Biochemist: The target is a bacterial DUF1330 domain-containing protein: MKVMMQVECRDWDHWKKAYDAHAPVRVGFQQDIFVGHEAENPNNVVLIVEIPSMEAMQEFMQRPDNAKAIADSGVNVESIKVTPLAD

The starting antibody Fv, numbered sequentially along each chain, is: VH: EVQLVQSGAEVKKPGSSVKVSCKASGYISNFSLIHWVRQAPGQGLEWIGYIAITFGFPKYAQKFQGRVTLTSDKSTSTAYMELSSLRSEDTAVYYCARNLWFSTSRIVWGQGTTVTVSS VL: DIQMTQSPSSLSASVGDRVTITCRASEHIDGALSWYQQKPGKVPKLLIYNADNLEEGVPSRFSGSGSGTDFTLTISSLQPEDVATYYCQHDYRSLWTFGQGTRLEIK

Backbone model:
Amino acid sequence: MKVMMQVECRDWDHWKKAYDAHAPVRVGFQQDIFVGHEAENPNNVVLIVEIPSMEAMQEFMQRPDNAKAIADSGVNVESIKVTPLAD
Amino acid sequence: EVQLVQSGAEVKKPGSSVKVSCKASGYISNFSLIHWVRQAPGQGLEWIGYIAITFGFPKYAQKFQGRVTLTSDKSTSTAYMELSSLRSEDTAVYYCARNLWFSTSRIVWGQGTTVTVSS
Amino acid sequence: DIQMTQSPSSLSASVGDRVTITCRASEHIDGALSWYQQKPGKVPKLLIYNADNLEEGVPSRFSGSGSGTDFTLTISSLQPEDVATYYCQHDYRSLWTFGQGTRLEIK
């Protein structure tokens, strides 16, 4: 299923570097369709990704290594919004 | 700041069921979990399970699997715990608590709901 | 489910004493360990999260240590207001189990 993720970060370049470094952990769970930001607000990250299910996303996000990756990426964790998409 | 407000005290007979509500006020992240914990008089804390309030995915402690049902209503930011086939040993204070999927820092507790099961 | 065994179940100490409470997990939980203080009629209060992180507003006499399966809560100098029951709790993969509690009293 496709989902859109919206995330506020402190710095796009820092976030993107951390996101790319964490890519091996996402193999087999998530396929990136779009990874970018709002054109006029680079710290407002937008992801469109393919995942198996929302339950799978919940289980993935609860892996011990993801808490550290999120903290190191400079994300405002309370800003994270996930929206299921339909086509 | 998030606050959790629980429904009022309940007195129930053995064999019946009870449904306790936990309403979150203020902004709730999509990553919020509502945990349910109980404490019988003079006893320790016992985890029942959690639900992801926005997406409705529950997990249960093995002891409660099959007797408890956790649900949520994201439009009202409210979580519910229903416990069936009540026994006297289910007499306890039932708490809800909110954390994020990946952190217990800044955890918020509801005020607790007393459930008394007596014949 | 991961079991948490807390020791001792009760203890009595004098004001100013160093107090240590231990907690053992039945499985490796990394550092996913919290400590709570609960006074009669009150909701539990978080003291320590992620094994050794002090929660905002908690006195610095409280500290936590450990990783894997063995964890410790330390109160460096016991104060009268520290009379309470203390619980350890794992949150490994968002699943919870509490220890049975440790009742702390002043001599």

Structural biologist: All structures and effects of sequence changes here are computed predictions, not measurements.

Biochemist: Heavy-chain H:Asn30 meets target Lys81 and hydrogen-bonds to the Val82 backbone, while H:Trp101 covers Met57, Gln58 and Met61. Assess whether H:p.Asn30Ile with H:p.Trp101Gln damages binding.

Structural biologist: It doesn't; predicted binding is stable, and the parent sequence stays. H:Ile30 lies against Ile80 and Val82 (unprefixed residues are the target's). H:Gln101 makes no lasting contact, and H:Arg98 loses its salt bridge to Glu78. The new hydrophobic contact may offset those losses.

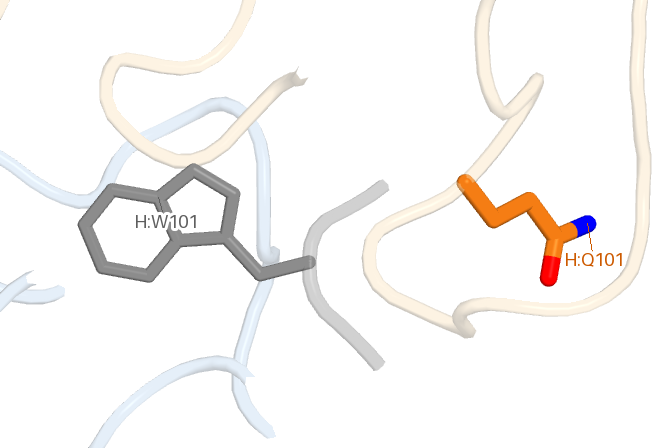
H:p.Trp101Gln, with the old binder overlaid on the new pose and no target residue near enough to draw; close-ups show old side chains gray, new ones orange and target residues blue. Throughout, dashed lines are the polar contacts of just the one model drawn; the discussion ignores those that don't recur across predictions.

Biochemist: H:Tyr50 hydrogen-bonds to Gln58 and Gln62, and H:Leu100 rests against Glu78. Does H:p.Tyr50Arg with H:p.Leu100Arg sacrifice binding strength?

Structural biologist: Yes, predicted strength falls. The variant cannot be placed reliably, so its contacts are unknown. Two long cations may be hard to accommodate, even with Glu78 nearby.

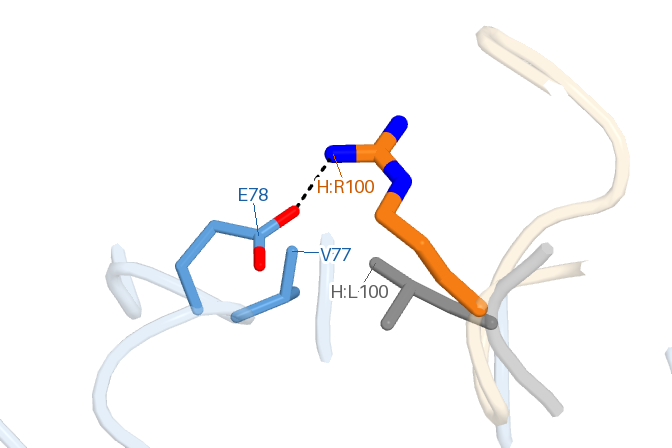
H:p.Leu100Arg beside Val77 and Glu78.

Biochemist: H:Phe31 sits against Met61, Ile80 and Val82; H:Leu33 grazes Gln62. True or false: H:p.Phe31Tyr with H:p.Leu33Arg would boost affinity.

Structural biologist: False; predicted affinity drops sharply, with no trustworthy pose. A hydroxyl may suit that greasy patch poorly, or arginine may crowd its neighbors.

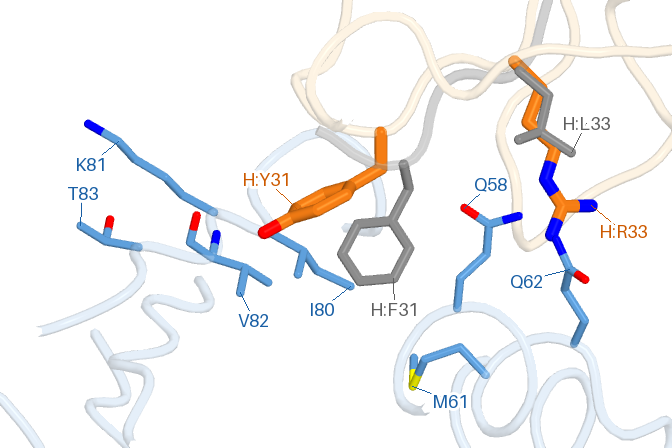
H:p.Phe31Tyr and H:p.Leu33Arg overlaid on the parent pose, near Gln58, Met61, Gln62, Ile80 and Val82.

Biochemist: H:Phe55 contacts Met54, and light-chain L:Ser94 nestles against Gln62 with a hydrogen bond. Tell me what H:p.Phe55Ile with L:p.Ser94Asn does to affinity.

Structural biologist: It lowers predicted affinity greatly, and the pose is uncertain. Isoleucine may cover Met54 less well, or the longer asparagine may miss serine's bonding geometry.

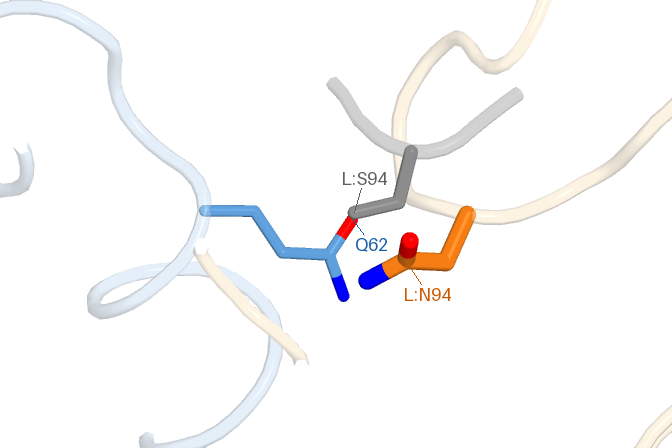
L:p.Ser94Asn beside Gln62.

Biochemist: H:Phe102 touches Ala67, Ile70 and Val77; L:Arg93 skims Glu59, Gln62, Arg63 and Pro64. Should H:p.Phe102Trp with L:p.Arg93Gln keep, gain or lose binding?

Structural biologist: It is predicted to lose binding. Without a dependable pose, I can only suggest that tryptophan is too large for that hydrophobic site; the lost charge could also matter.

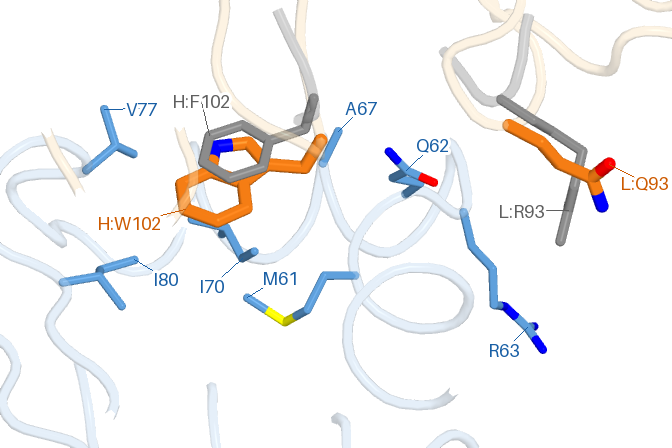
H:p.Phe102Trp and L:p.Arg93Gln, with Gln62, Arg63, Ala67, Ile70 and Val77.

Biochemist: H:Phe31 contacts Met61, Ile80 and Val82, and L:Tyr92 leans on Pro64. Can I order H:p.Phe31Met with L:p.Tyr92His without worrying about losing binding?

Structural biologist: Yes, binding is predicted to improve greatly, and this becomes the parent sequence. H:Met31 keeps all three partners. L:His92 only brushes Pro64, which L:Asp30 now contacts. Flexible methionine may fit the patch better than a rigid ring, though either swap could be responsible.

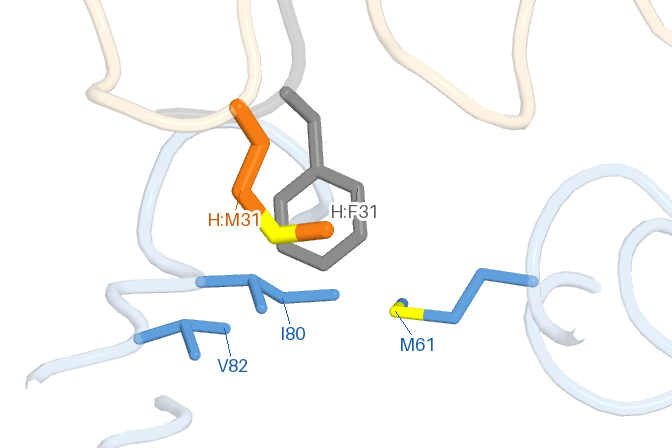
H:p.Phe31Met among Met61, Ile80 and Val82.

Biochemist: H:Met31 now occupies that patch, and H:Arg106 lightly touches Val77 and Glu78. Assess whether H:p.Met31Phe with H:p.Arg106Asn damages binding.

Structural biologist: It does; predicted binding suffers badly. H:Phe31 reaches Ile80 and Val82 but misses Met61, while H:Asn106 keeps the faint contacts. That again suggests an aliphatic preference at H:31, although removing a positive charge near Glu78 may contribute.

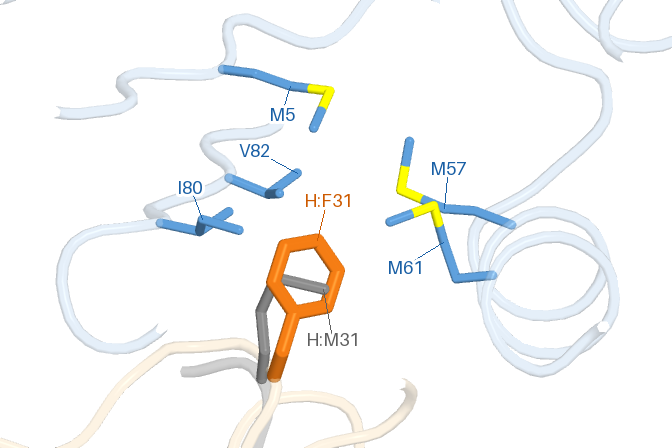
H:p.Met31Phe with Met5, Met57, Met61, Ile80 and Val82.

Biochemist: H:Ile28 has no consistent partner, while H:Met31 has Met61, Ile80 and Val82. Does H:p.Ile28Thr with H:p.Met31Leu sacrifice binding strength?

Structural biologist: No, predicted strength improves, and both swaps enter the parent sequence. H:Leu31 retains the hydrophobic trio. H:Thr28 hydrogen-bonds to the Glu78 backbone as H:Tyr27 lets go of it, and H:Ser29 settles against Glu78 with a backbone-to-backbone bond. The loop plausibly pairs better with this exposed target backbone.

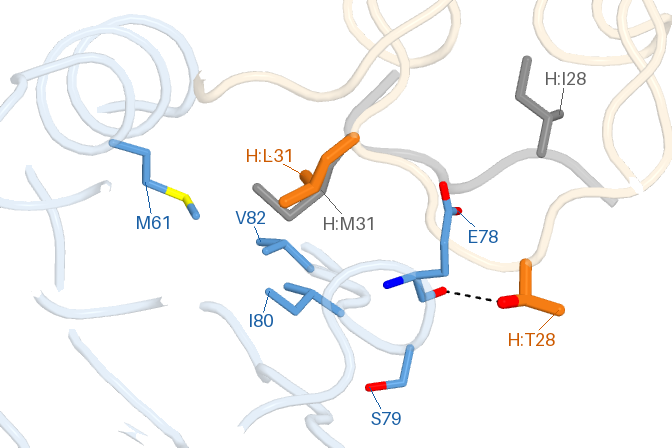
H:p.Met31Leu and H:p.Ile28Thr, with Met61, Glu78, Ile80 and Val82.

Biochemist: H:Ser29 bonds to the backbones of Glu78 and Ile80, and H:Ala52 just reaches Gln58. True or false: H:p.Ser29Thr with H:p.Ala52Leu would boost affinity.

Structural biologist: False; predicted affinity falls steeply. H:Thr29 preserves serine's contacts, and H:Leu52 has no stable partner. H:Trp101 gains Gln62, while L:Asp30 leaves Pro64. These shifts hardly explain so large a drop, though added bulk might distort a loop.

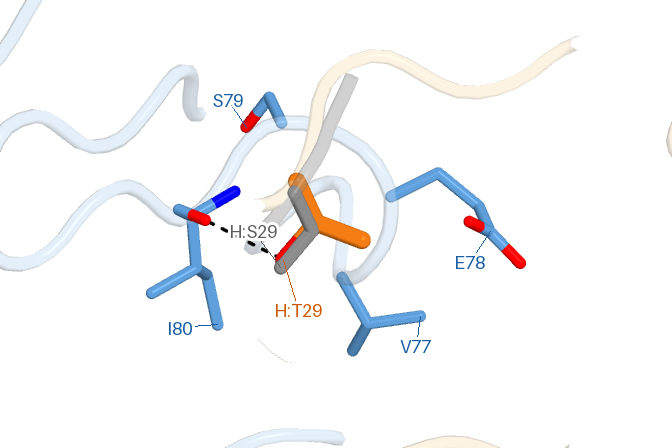
H:p.Ser29Thr beside Val77, Glu78, Ser79 and Ile80.

Biochemist: H:Ala52 grazes Gln58, while H:Ile107, L:Gly31 and L:Ala32 make no regular target contact. Tell me what combining H:p.Ala52Ser, H:p.Ile107Val, L:p.Gly31Asp and L:p.Ala32Glu does to affinity.

Structural biologist: It raises predicted affinity, so all four join the parent sequence. L:Glu32 now lies against Pro64, H:Ser52 still grazes Gln58, and the other two stay out of contact. H:Phe57 loses Gln58. Glutamate's longer reach may help cover the proline, but no swap is isolated.

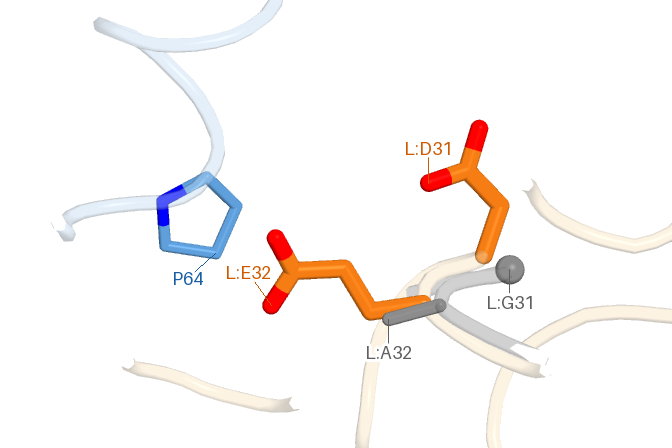
L:p.Ala32Glu and L:p.Gly31Asp near Pro64.

Biochemist: H:Leu33 brushes Gln58 and Gln62; H:Phe102 now spans Met61, Ala67, Ile70, Val77 and Ile80. Should H:p.Leu33Val with H:p.Phe102Ile keep, gain or lose binding?

Structural biologist: It is predicted to keep it, and the parent sequence stays. H:Val33 withdraws from the target, and H:Ile102 retains Met61, Ala67 and Ile70. H:Leu100 picks up Glu78, while L:Asp30 loses Pro64. A smaller hydrophobe apparently suffices at H:102.

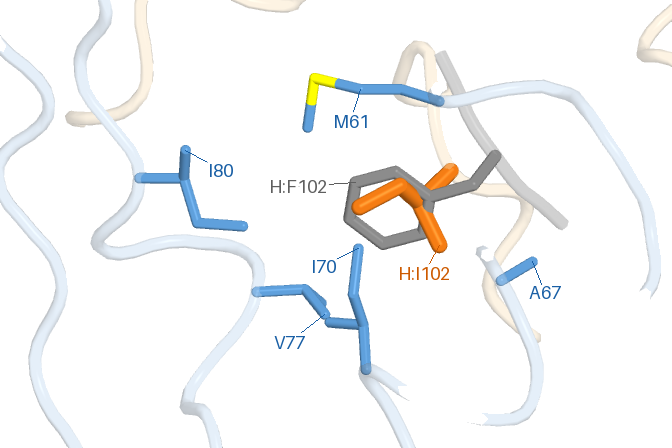
H:p.Phe102Ile with Met61, Ala67, Ile70, Val77 and Ile80.

Biochemist: H:Tyr50 bonds to Gln58 and Gln62; H:Trp101 covers Met57, Gln58 and Met61 and also bonds to Gln58. Can I order H:p.Tyr50Gln with H:p.Trp101His without worrying about losing binding?

Structural biologist: No, predicted binding drops. H:Gln50 only skims Gln62, H:His101 loses Met57 and the hydrogen bond, and L:Ser94 stops bonding to Gln62. Since replacing H:Trp101 is tolerated in an earlier variant, I suspect the lost tyrosine and the weakened network around the glutamines.

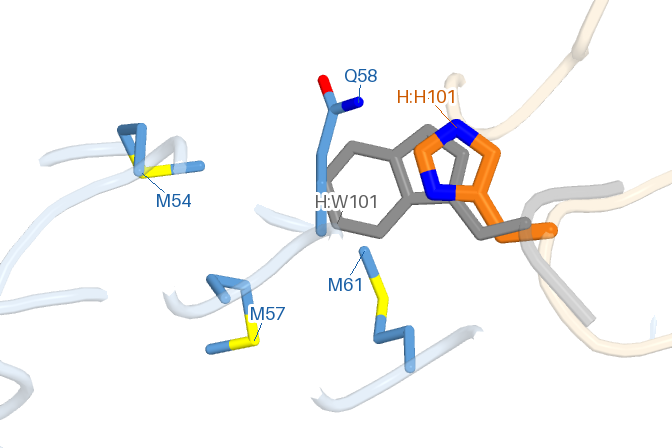
H:p.Trp101His with Met54, Met57, Gln58 and Met61.

Biochemist: H:Ser52 lightly touches Gln58, and L:Ser94 bonds to Gln62. Assess whether H:p.Ser52Arg with L:p.Ser94Leu damages binding.

Structural biologist: It does, severely, in the prediction. H:Arg52 bonds to Gln58 and L:Leu94 presses against both glutamines, but Gln62 loses its bonds to L:94 and H:Tyr50. H:Thr28 also releases Glu78, and H:Phe57 leaves Met54. The larger side chains probably make their contacts by displacing better ones.

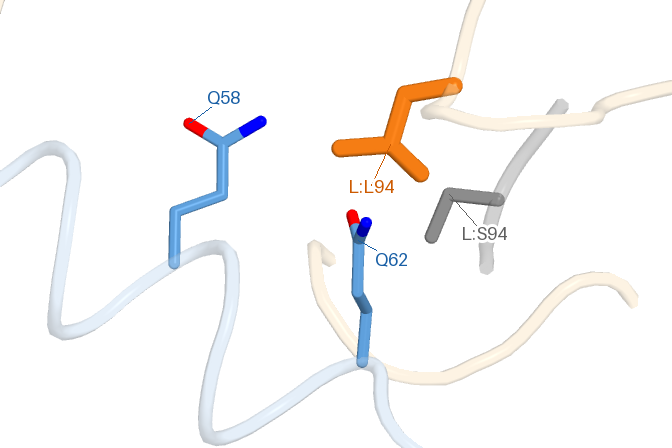
L:p.Ser94Leu beside Gln58 and Gln62.

Biochemist: H:Thr28 bonds to the Glu78 backbone and H:Tyr50 to both glutamines; H:Phe57 covers Met54 and Glu55, and L:His92 now rests against Pro64. Does combining H:p.Thr28Asn, H:p.Tyr50Leu, H:p.Phe57Asn and L:p.His92Met sacrifice binding strength?

Structural biologist: Yes, predicted strength declines. Both asparagines make only glancing contacts, while H:Leu50 and L:Met92 disengage. A new salt bridge from H:Lys59 to Glu55 apparently cannot repay the lost hydrogen bonds and ring contacts.

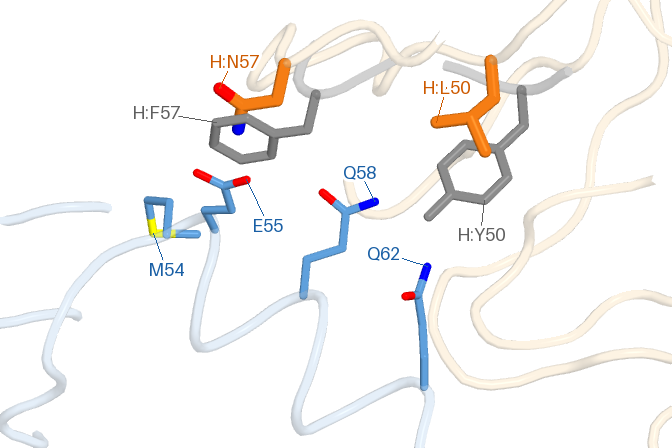
H:p.Phe57Asn and H:p.Tyr50Leu, with Met54, Glu55, Gln58 and Gln62.

Biochemist: H:Thr28 and H:Ser29 hold the backbone around Glu78, H:Leu33 skims the glutamines, and H:Phe102 fills the site by Ala67 and Ile70. True or false: combining H:p.Thr28Ser, H:p.Ser29His, H:p.Leu33Phe and H:p.Phe102Tyr would boost affinity.

Structural biologist: False; predicted affinity goes far down. H:Ser28 disengages, and H:His29 keeps the Ile80 bond but loses the backbone pairing with Glu78. H:Phe33 lies against both glutamines, and H:Tyr102 bonds to the Val77 backbone but loses Ala67. Poorer backbone pairing and crowding are both plausible causes.

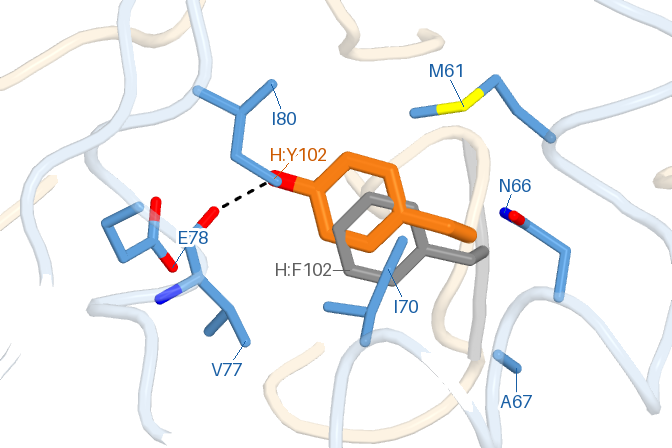
H:p.Phe102Tyr with Met61, Ala67, Ile70, Val77 and Ile80.

Biochemist: H:Tyr50 bonds to Gln58 and Gln62, and H:Ser52 grazes Gln58. Tell me what H:p.Tyr50Lys with H:p.Ser52Gln does to affinity.

Structural biologist: It lowers predicted affinity. Both new residues make only faint glutamine contacts, and L:Asp30 leaves Pro64, although H:Lys59 gains a salt bridge to Glu55 and the H:Trp101 backbone bonds to Gln62. Tyrosine's rigid ring probably positions a bonding group as flexible lysine cannot.

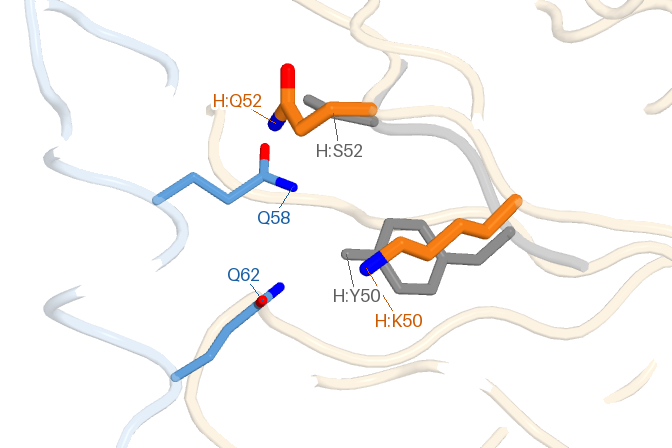
H:p.Tyr50Lys and H:p.Ser52Gln beside Gln58 and Gln62.

Biochemist: Which design comes out best overall?

Structural biologist: The one carrying H:p.Ile28Thr, H:p.Phe31Leu, H:p.Ala52Ser, H:p.Ile107Val, L:p.Gly31Asp, L:p.Ala32Glu and L:p.Tyr92His. It has a confidently modelled interface and is predicted to bind far better than the start.

Its sequence is: VH: EVQLVQSGAEVKKPGSSVKVSCKASGYTSNLSLIHWVRQAPGQGLEWIGYISITFGFPKYAQKFQGRVTLTSDKSTSTAYMELSSLRSEDTAVYYCARNLWFSTSRVVWGQGTTVTVSS VL: DIQMTQSPSSLSASVGDRVTITCRASEHIDDELSWYQQKPGKVPKLLIYNADNLEEGVPSRFSGSGSGTDFTLTISSLQPEDVATYYCQHDHRSLWTFGQGTRLEIK

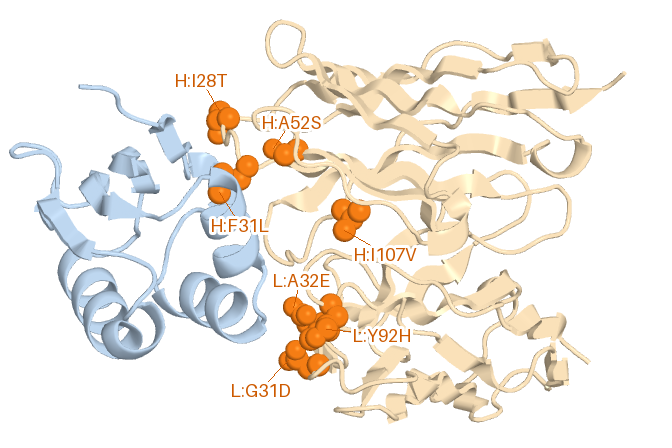
The final complex, target pale blue and binder pale orange, with side chains that differ from the start as orange spheres.

Biochemist: What does this target want from a binder?

Structural biologist: The predictions favor hydrophobic contacts bordered by well-placed hydrogen bonds. Met61, Ile80 and Val82 suit leucine or methionine at H:31, and the site around Ala67 and Ile70 takes phenylalanine or isoleucine at H:102. H:Phe55 and H:Phe57 cover Met54, with H:Trp101 against Met57 and Met61.

The target backbone from Glu78 to Val82 pairs with small polar residues, H:Thr28, H:Ser29 and H:Asn30, while H:Arg98 meets Glu78's charge. Gln58 and Gln62 favor H:Tyr50, with L:Ser94 also bonding to Gln62. L:Asp30, L:Glu32 and L:His92 surround Pro64.

The predictions argue against replacing H:Tyr50, placing aromatics at H:31, enlarging H:Ser29, H:Leu33, H:Phe102 or L:Ser94, or going beyond serine's size at H:52. Because every variant combines swaps, each of these single-position preferences remains an inference.